# Shaping an antibody Fv against sporulation protein YqfC

The starting design is an antibody Fv modelled against sporulation protein YqfC from Bacillota. Its heavy chain sets acidic and aromatic side chains against a lysine-rich surface, while its light chain lies along a neighbouring loop and a nonpolar patch. None of these binders has been made or tested; all structures and binding outcomes are predictions.

Target: MGKGRMILQRLADGADLSAEPLPGQPIVEIAGDRRVLIENHFGVKEYSREKIGVKVKYGLVCVCGCNLELIRMTKEQLIISGRIDAVTLIRRG

Starting design: VH: QVQLQESGAGLVKPSETLSLTCGVAGGSINIFFLSWIRQPPGKGLEWIGEIFLAEYTFYNPSLKSRVTISVDTSKSQFSLKLSSVTAADTAVYYCARDDREEDSIIDFAYWGQGTLVTVSS VL: DIQMTQSPSILSASVGDRVTITCRASQSVGNYLAWYQQKPGKAPTLVIYDASRLASGVPSRFSGTESGTEFTLTISSLQPDDFATYYCQQYFWFLSTFGQGTKLEIK

Folding the sequences together gives this model.
Amino acid sequence: MGKGRMILQRLADGADLSAEPLPGQPIVEIAGDRRVLIENHFGVKEYSREKIGVKVKYGLVCVCGCNLELIRMTKEQLIISGRIDAVTLIRRG
Amino acid sequence: QVQLQESGAGLVKPSETLSLTCGVAGGSINIFFLSWIRQPPGKGLEWIGEIFLAEYTFYNPSLKSRVTISVDTSKSQFSLKLSSVTAADTAVYYCARDDREEDSIIDFAYWGQGTLVTVSS
Amino acid sequence: DIQMTQSPSILSASVGDRVTITCRASQSVGNYLAWYQQKPGKAPTLVIYDASRLASGVPSRFSGTESGTEFTLTISSLQPDDFATYYCQQYFWFLSTFGQGTKLEIK
Repeated sequence: MGKGRMILQRLADGADLSAEPLPGQPIVEIAGDRRVLIENHFGVKEYSREKIGVKVKYGLVCVCGCNLELIRMTKEQLIISGRIDAVTLIRRG
Repeated sequence: QVQLQESGAGLVKPSETLSLTCGVAGGSINIFFLSWIRQPPGKGLEWIGEIFLAEYTFYNPSLKSRVTISVDTSKSQFSLKLSSVTAADTAVYYCARDDREEDSIIDFAYWGQGTLVTVSS
Repeated sequence: DIQMTQSPSILSASVGDRVTITCRASQSVGNYLAWYQQKPGKAPTLVIYDASRLASGVPSRFSGTESGTEFTLTISSLQPDDFATYYCQQYFWFLSTFGQGTKLEIK
């Protein structure tokens, strides 16, 4: 579901999704405090029950918490479940 | 053009520390993943570890207790220290840098020429 | 750890031949697989990334495919410059791991 997910948002604030493509950038969705979905990822750099680090185009997305696990891992998406305490975007600059 | 070049002592005594430096030309080094990879003579390649933003380090678990990778931003260099070496650490050591494409990342896009380090008494 | 198993270990071929080298991952790595070429005394150079995409400057005779956990590198018409050792590398899982290599030799 890569970069096409933005269209489903149906943004009332007038964003022009066709004029501002996001080639290769991740989509990070946080569902409550229990799940993080990451699309357009480039693999897992760190994996433990307390921290999962995911490589993305701008750098890393780090998910911190407890009882973390990857419940889906495909080339299109990663889904992390557990208690989510923080999601940190670490940029290449 | 991005260029990487390893330097350091080519001979290290057992139980001492192997120390290598990689010079990186072609822009800031902090915005890239910077890696060390080694190859024992006549053998395959082994990832040692990498560093991002001069701060975030990731190490091969089999080497983690002996490895330190660090960055000197002012010199556009990053380094490898491997402590308590044995003959098994004899290898050609490569530094490498990632790069990005429009919709992808290339992990080891650029490699240094490699430097042989021999562990011998 | 993800084990990458290459076959064959040594492949003898002639100029003009079509050759195929395979790499099998011990579990799913998605398409996060690269192929490198290494000539004696030189550093590896990238040939294929994301399982099937040609690196910049690589001749179109090189191609890569994936099927599940099996990946192939194909050279459609072997040239003298192609005799080298080839390594696959997975970069989906934390511990980046390489296959043991396939030496492509002149027959």

Numbering runs sequentially along each chain. Binder residues are marked heavy or light, and all others belong to the target. Each step mutates the parent sequence, the best design so far.

## Step 1

Heavy Ile31 touches Arg92 and shares a backbone hydrogen bond with it, while heavy Asp98 forms salt bridges with Lys55 and Arg92. Is a variant with heavy Ile31Gln and heavy Asp98Tyr a stronger binder?

No, it is predicted to be far weaker, and no reliable pose emerges. Losing the acid between two positive charges is a likely cause, though the mutations are not tested separately.

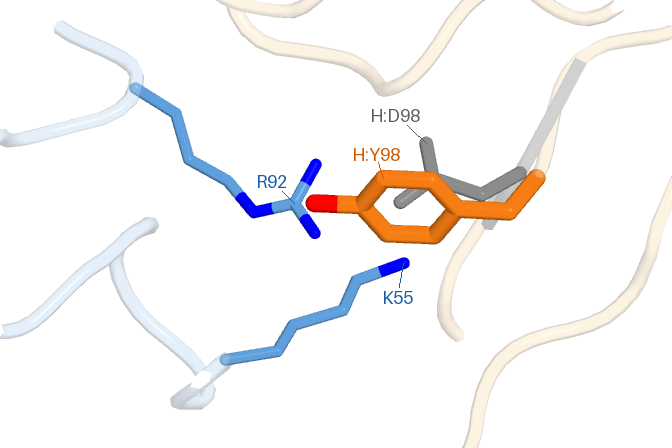
Heavy Asp98Tyr, overlaid on the parent's pose near Lys55 and Arg92, with the old side chain gray, the new one orange and target residues blue. Only one of the repeated predictions is pictured each time, with dashes for its possible hydrogen bonds; the text counts only contacts that most of the models share.

## Step 2

Heavy Glu101 grazes Lys57. Light Phe92 rests against His41, Gly43, Met73 and Leu78, and its backbone hydrogen-bonds to that of Val44. Does pairing heavy Glu101Asp with light Phe92Met help or hurt?

Neither, in the prediction. The aspartate makes no lasting contact, while the methionine keeps the Val44 bond and meets Met73 and Thr74, perhaps making up for the ring.

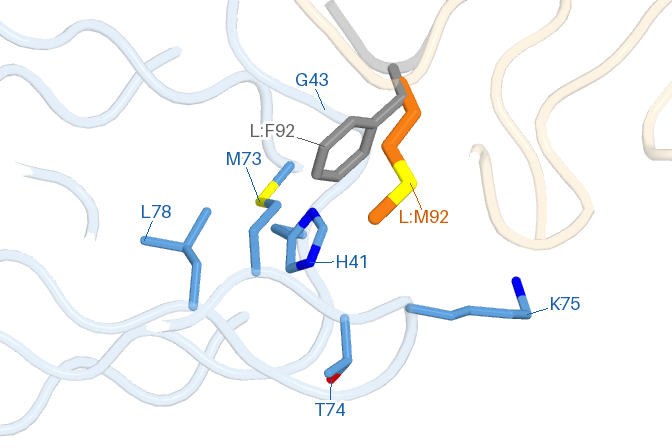
Light Phe92Met beside His41, Met73 and Thr74.

## Step 3

Heavy Asp107 forms salt bridges with Lys45 and Lys55. With heavy Asp107Tyr, would the binder hold the target more firmly?

No, far less firmly, according to the model, which finds no dependable pose. A bulky neutral ring probably cannot replace a negative charge between two lysines.

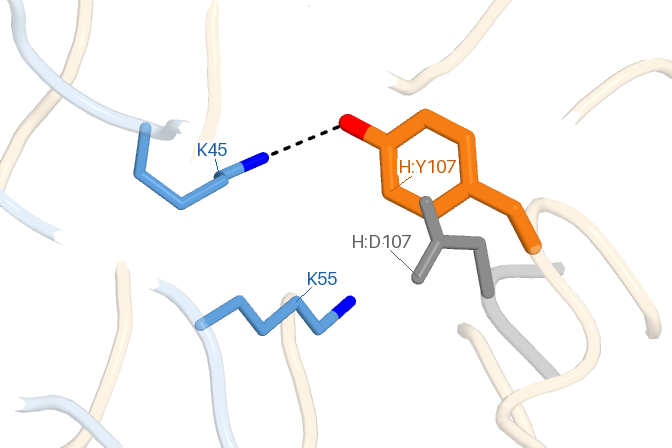
Heavy Asp107Tyr beside Lys45 and Lys55.

## Step 4

Heavy Phe58 lies against Lys45, Glu46 and Leu60, and light Phe92 covers the patch around His41 and Met73. Does heavy Phe58Tyr with light Phe92Ala retain, exceed or fall short of the parent's binding?

The pair is predicted to retain it. The tyrosine touches only Lys45, and the alanine keeps only the Val44 backbone bond. New contacts from heavy Arg100 and heavy Glu101 to Lys57 may offset the lost packing.

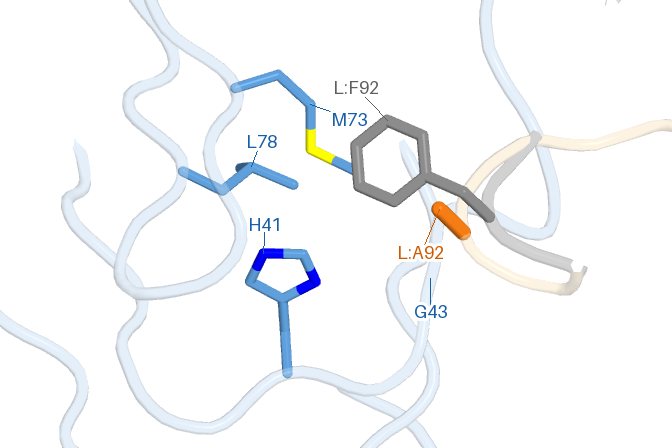
Light Phe92Ala beside His41, Gly43, Met73 and Leu78.

## Step 5

Light Trp93 sits against Leu70 and Met73. Is the light Trp93Val variant a stronger binder?

No, it is expected to bind about as well. Valine still reaches Met73, and light Tyr32 gains a hydrogen bond to the Lys75 backbone. A smaller nonpolar group seems sufficient here.

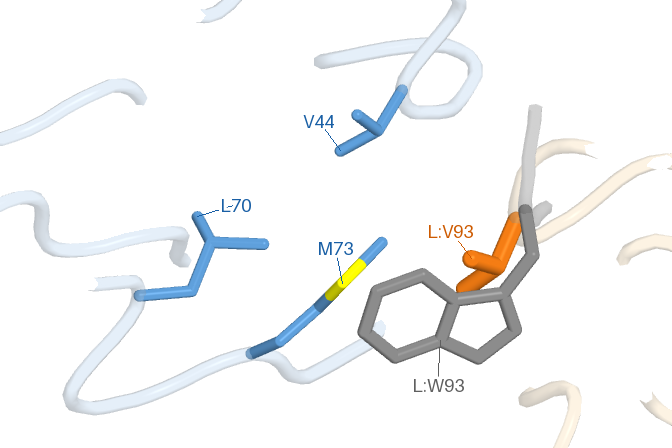
Light Trp93Val beside Val44, Leu70 and Met73.

## Step 6

Heavy Phe52 contacts Gly59, Leu60, Ile90 and Arg92, while light Phe92 adjoins His41 and Met73. Does combining heavy Phe52Tyr and light Phe92Tyr help or hurt?

It hurts predicted binding badly, leaving no trustworthy pose. Each mutation adds a hydroxyl that may be costly to bury, and either could be responsible.

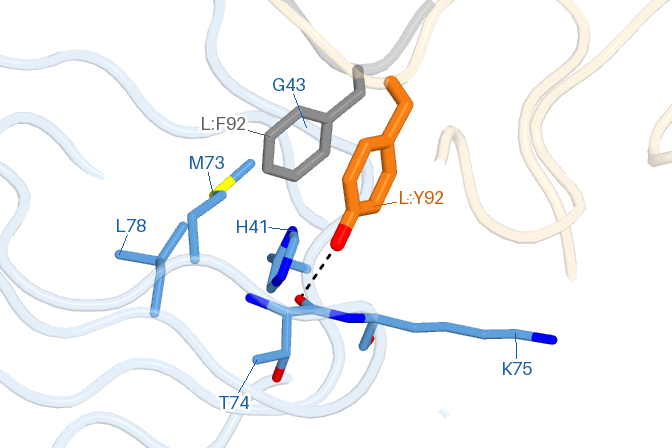
Light Phe92Tyr beside His41, Met73 and Leu78.

## Step 7

Heavy Arg100 only brushes Lys57. Light Tyr32 contacts His41, Phe42 and Lys75 and hydrogen-bonds to the His41 backbone. Would heavy Arg100Trp with light Tyr32Phe give a firmer hold?

Yes, the modelled hold is firmer, and both mutations enter the parent sequence. The tryptophan spreads over Lys55, Lys57, Gly59 and Arg92, while the phenylalanine meets His41, Phe42 and Gly43. Added packing may outweigh losing the hydrogen bond and heavy Asp98's bridge to Arg92, though neither mutation can be credited alone.

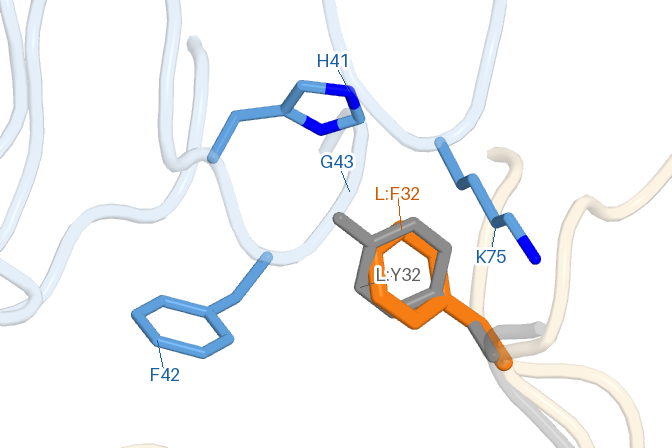
Light Tyr32Phe beside His41, Phe42, Gly43 and Lys75.

## Step 8

Light Asn31 leans on Lys75. Does light Asn31Lys match, surpass or trail the parent sequence?

It roughly matches it in computed binding. The new lysine scarcely reaches Lys75 and several heavy-chain contacts shift, suggesting that this position contributes little.

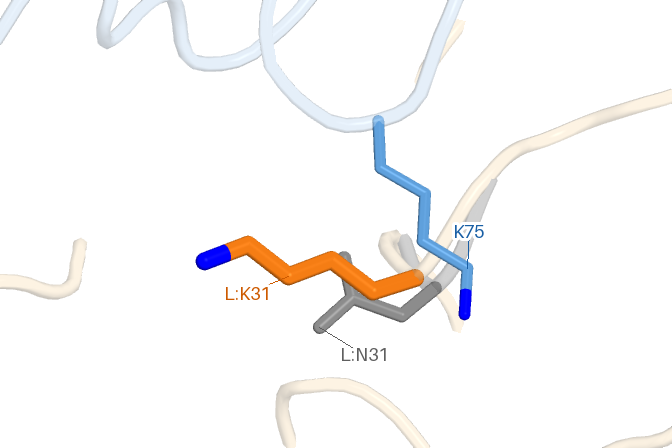
Light Asn31Lys beside Lys75.

## Step 9

Heavy Glu102 makes a backbone hydrogen bond to Lys57. Does heavy Glu102Lys make a stronger binder?

No, predicted binding is about the same. The bond survives the charge reversal, presumably because it does not depend on the side chain.

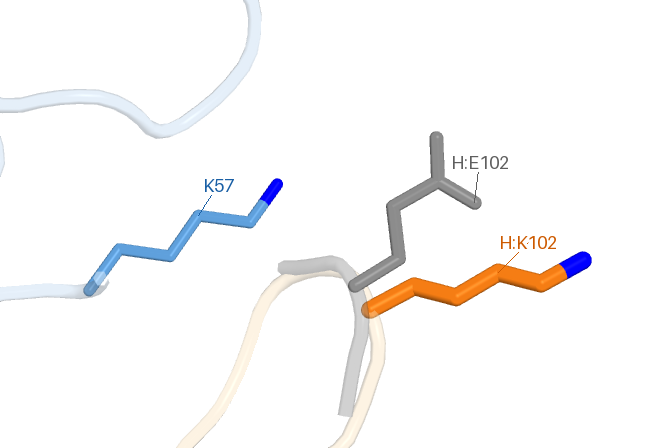
Heavy Glu102Lys beside Lys57.

## Step 10

Heavy Phe52 now touches Gly59, Leu60 and Arg92, and light Trp93 covers Leu70 and Met73. Do heavy Phe52Tyr and light Trp93Ser together help or hurt?

They hurt greatly in the prediction. The tyrosine leaves Leu60 and hydrogen-bonds to the backbone of Ile90, Arg91 and Arg92, while the serine merely skims Val44 and Met73. The new bonds apparently cannot repay the lost nonpolar contact. Both variants with this tyrosine fare poorly, but neither isolates it.

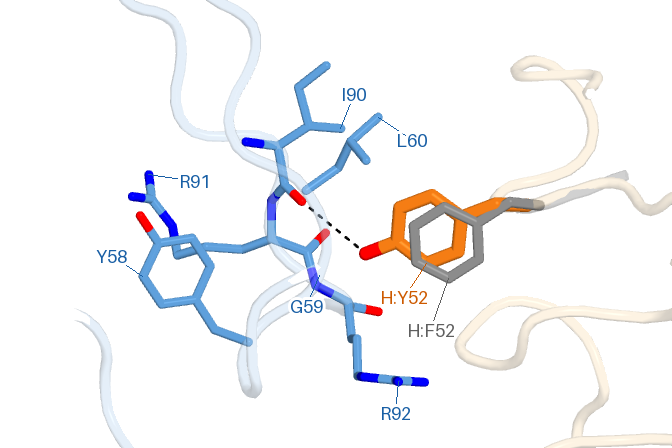
Heavy Phe52Tyr beside Gly59, Leu60, Ile90, Arg91 and Arg92.

## Step 11

Light Phe92 lies against His41, Met73 and Leu78. Would light Phe92His tighten the binder's grip?

No, the predicted grip is far looser, with no convincing pose. The polar ring probably suits this largely nonpolar patch poorly, since even alanine is tolerated in step 4.

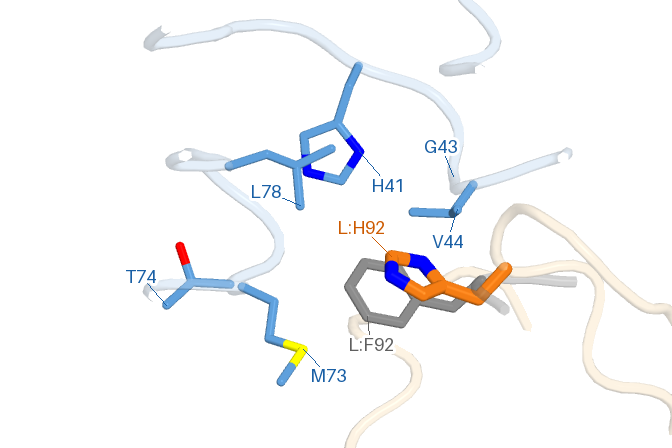
Light Phe92His, overlaid on the parent's pose near His41, Val44, Met73 and Leu78.

## Step 12

Heavy Phe32 hardly reaches Arg92, and light Trp93 rests on Leu70 and Met73. Does heavy Phe32Gly with light Trp93Met retain, exceed or fall short of the parent's binding?

It retains it, as modelled. The glycine makes no stable contact, but there is little to lose there. The flexible methionine fits against Val44, Tyr47, Leu70 and Met73, likely preserving the nonpolar cover.

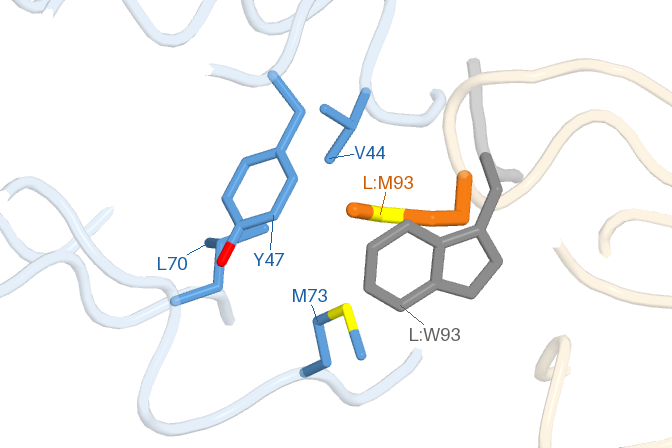
Light Trp93Met beside Val44, Tyr47, Leu70 and Met73.

## Step 13

Heavy Ile31 touches Arg92 and makes a backbone hydrogen bond to it. Light Phe94 contacts Lys45 and Glu46 and bonds backbone to backbone with Val44. Is a variant with heavy Ile31Asp and light Phe94Pro a stronger binder?

Yes, it is predicted to be stronger and becomes the parent sequence. Proline gives up the Val44 hydrogen bond but nestles against Val44 and Lys45. The aspartate keeps its backbone bond, heavy Asp98 regains its bridge to Arg92, and heavy Asn30 bonds to the Gly93 backbone. Extra negative charge near Arg92, a stiffer light-chain loop, or both may explain the gain.

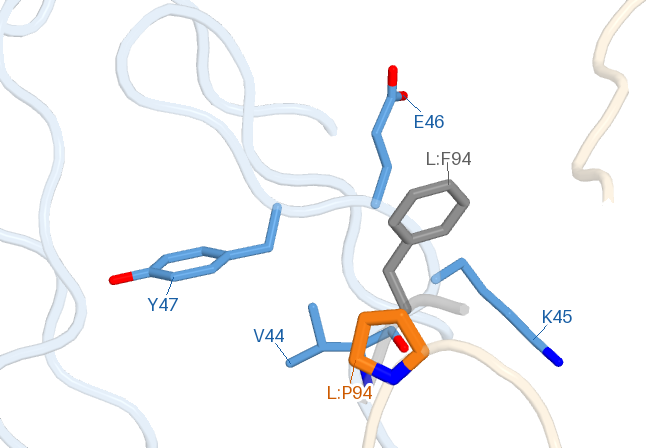
Light Phe94Pro beside Val44, Lys45, Glu46 and Tyr47.

## Step 14

Light Phe92 now contacts His41, Met73 and Thr74. Does light Phe92Val help or hurt?

Neither, by the computed result. Valine touches Gly43 and Met73 and preserves the Val44 backbone bond, again suggesting that the ring is dispensable.

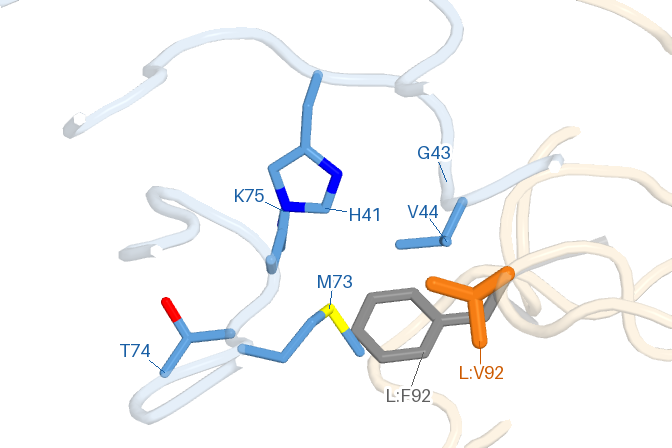
Light Phe92Val beside His41, Gly43, Val44 and Met73.

## Step 15

Light Phe92 still sits against His41, Met73 and Thr74. Would light Phe92Met alone make the binder hold more firmly?

Yes, a firmer hold is predicted, and the mutation joins the parent sequence. Methionine keeps the Val44 bond and touches Met73 and Thr74. It gains no new partner, so the contacts do not explain the improvement. The neutral result in step 2 comes with a different parent and a second mutation, either of which could mask a benefit.

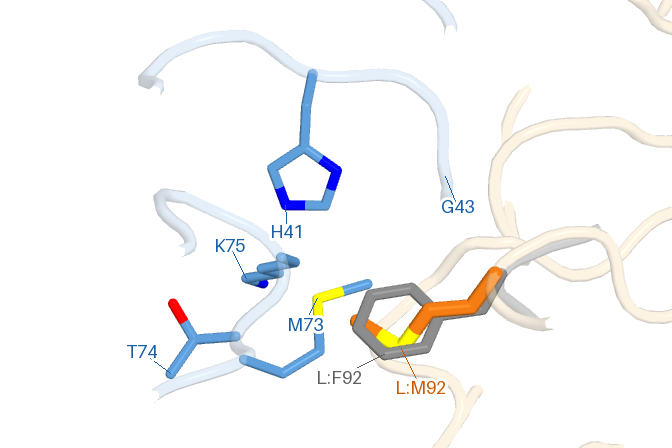
Light Phe92Met beside His41, Gly43, Met73 and Thr74.

## Step 16

Heavy Asp107 bridges Lys45 and Lys55. Does heavy Asp107Glu equal, exceed or fall short of the parent's binding?

It is predicted to roughly equal it, so the parent stays. The longer acid pairs only with Lys45. Set against step 3, this suggests that charge matters more than exact reach.

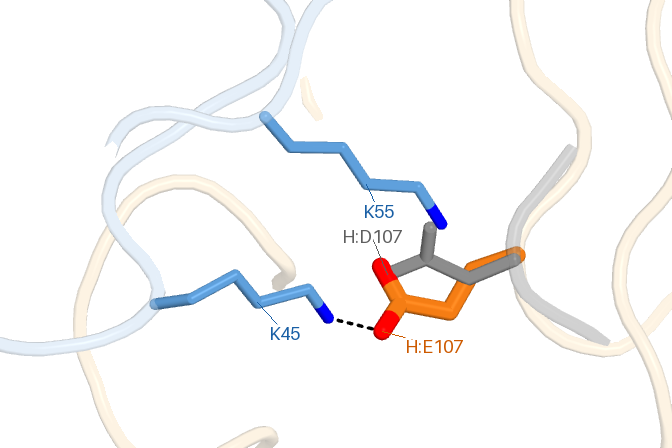
Heavy Asp107Glu beside Lys45 and Lys55.

## What does this target want from a binder?

The best design comes from step 15 and is predicted to bind far better than the start. It carries heavy Ile31Asp, heavy Arg100Trp, light Tyr32Phe, light Phe92Met and light Phe94Pro.

Final design: VH: QVQLQESGAGLVKPSETLSLTCGVAGGSINDFFLSWIRQPPGKGLEWIGEIFLAEYTFYNPSLKSRVTISVDTSKSQFSLKLSSVTAADTAVYYCARDDWEEDSIIDFAYWGQGTLVTVSS VL: DIQMTQSPSILSASVGDRVTITCRASQSVGNFLAWYQQKPGKAPTLVIYDASRLASGVPSRFSGTESGTEFTLTISSLQPDDFATYYCQQYMWPLSTFGQGTKLEIK

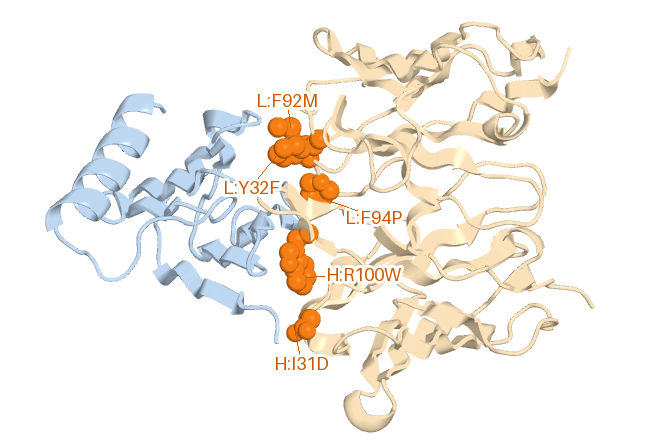
The final complex, with the target pale blue, the binder pale orange and side chains that differ from the start as orange spheres.

The predictions favor acids facing the target's Lys45, Lys55 and Arg92, supplied by heavy Glu50, heavy Asp98 and either acid at heavy 107. Around them, aromatic rings at heavy 33, 52, 58 and 100 cover Gly59, Leu60, Ile90 and the long basic side chains. Heavy Trp100 with light Phe32, and heavy Asp31 with light Pro94, are supported only as pairs.

Near Met73, the predictions favor nonpolar side chains: methionine at light 92, with its backbone bonded to Val44, and tryptophan, methionine or valine at light 93. Light 31 and heavy 102 tolerate lysine. The clearest choices to avoid are tyrosine at heavy 107 and histidine at light 92. Tyrosine at heavy 52, heavy 98 or light 92, glutamine at heavy 31 and serine at light 93 are also suspect, though each appears only alongside another mutation.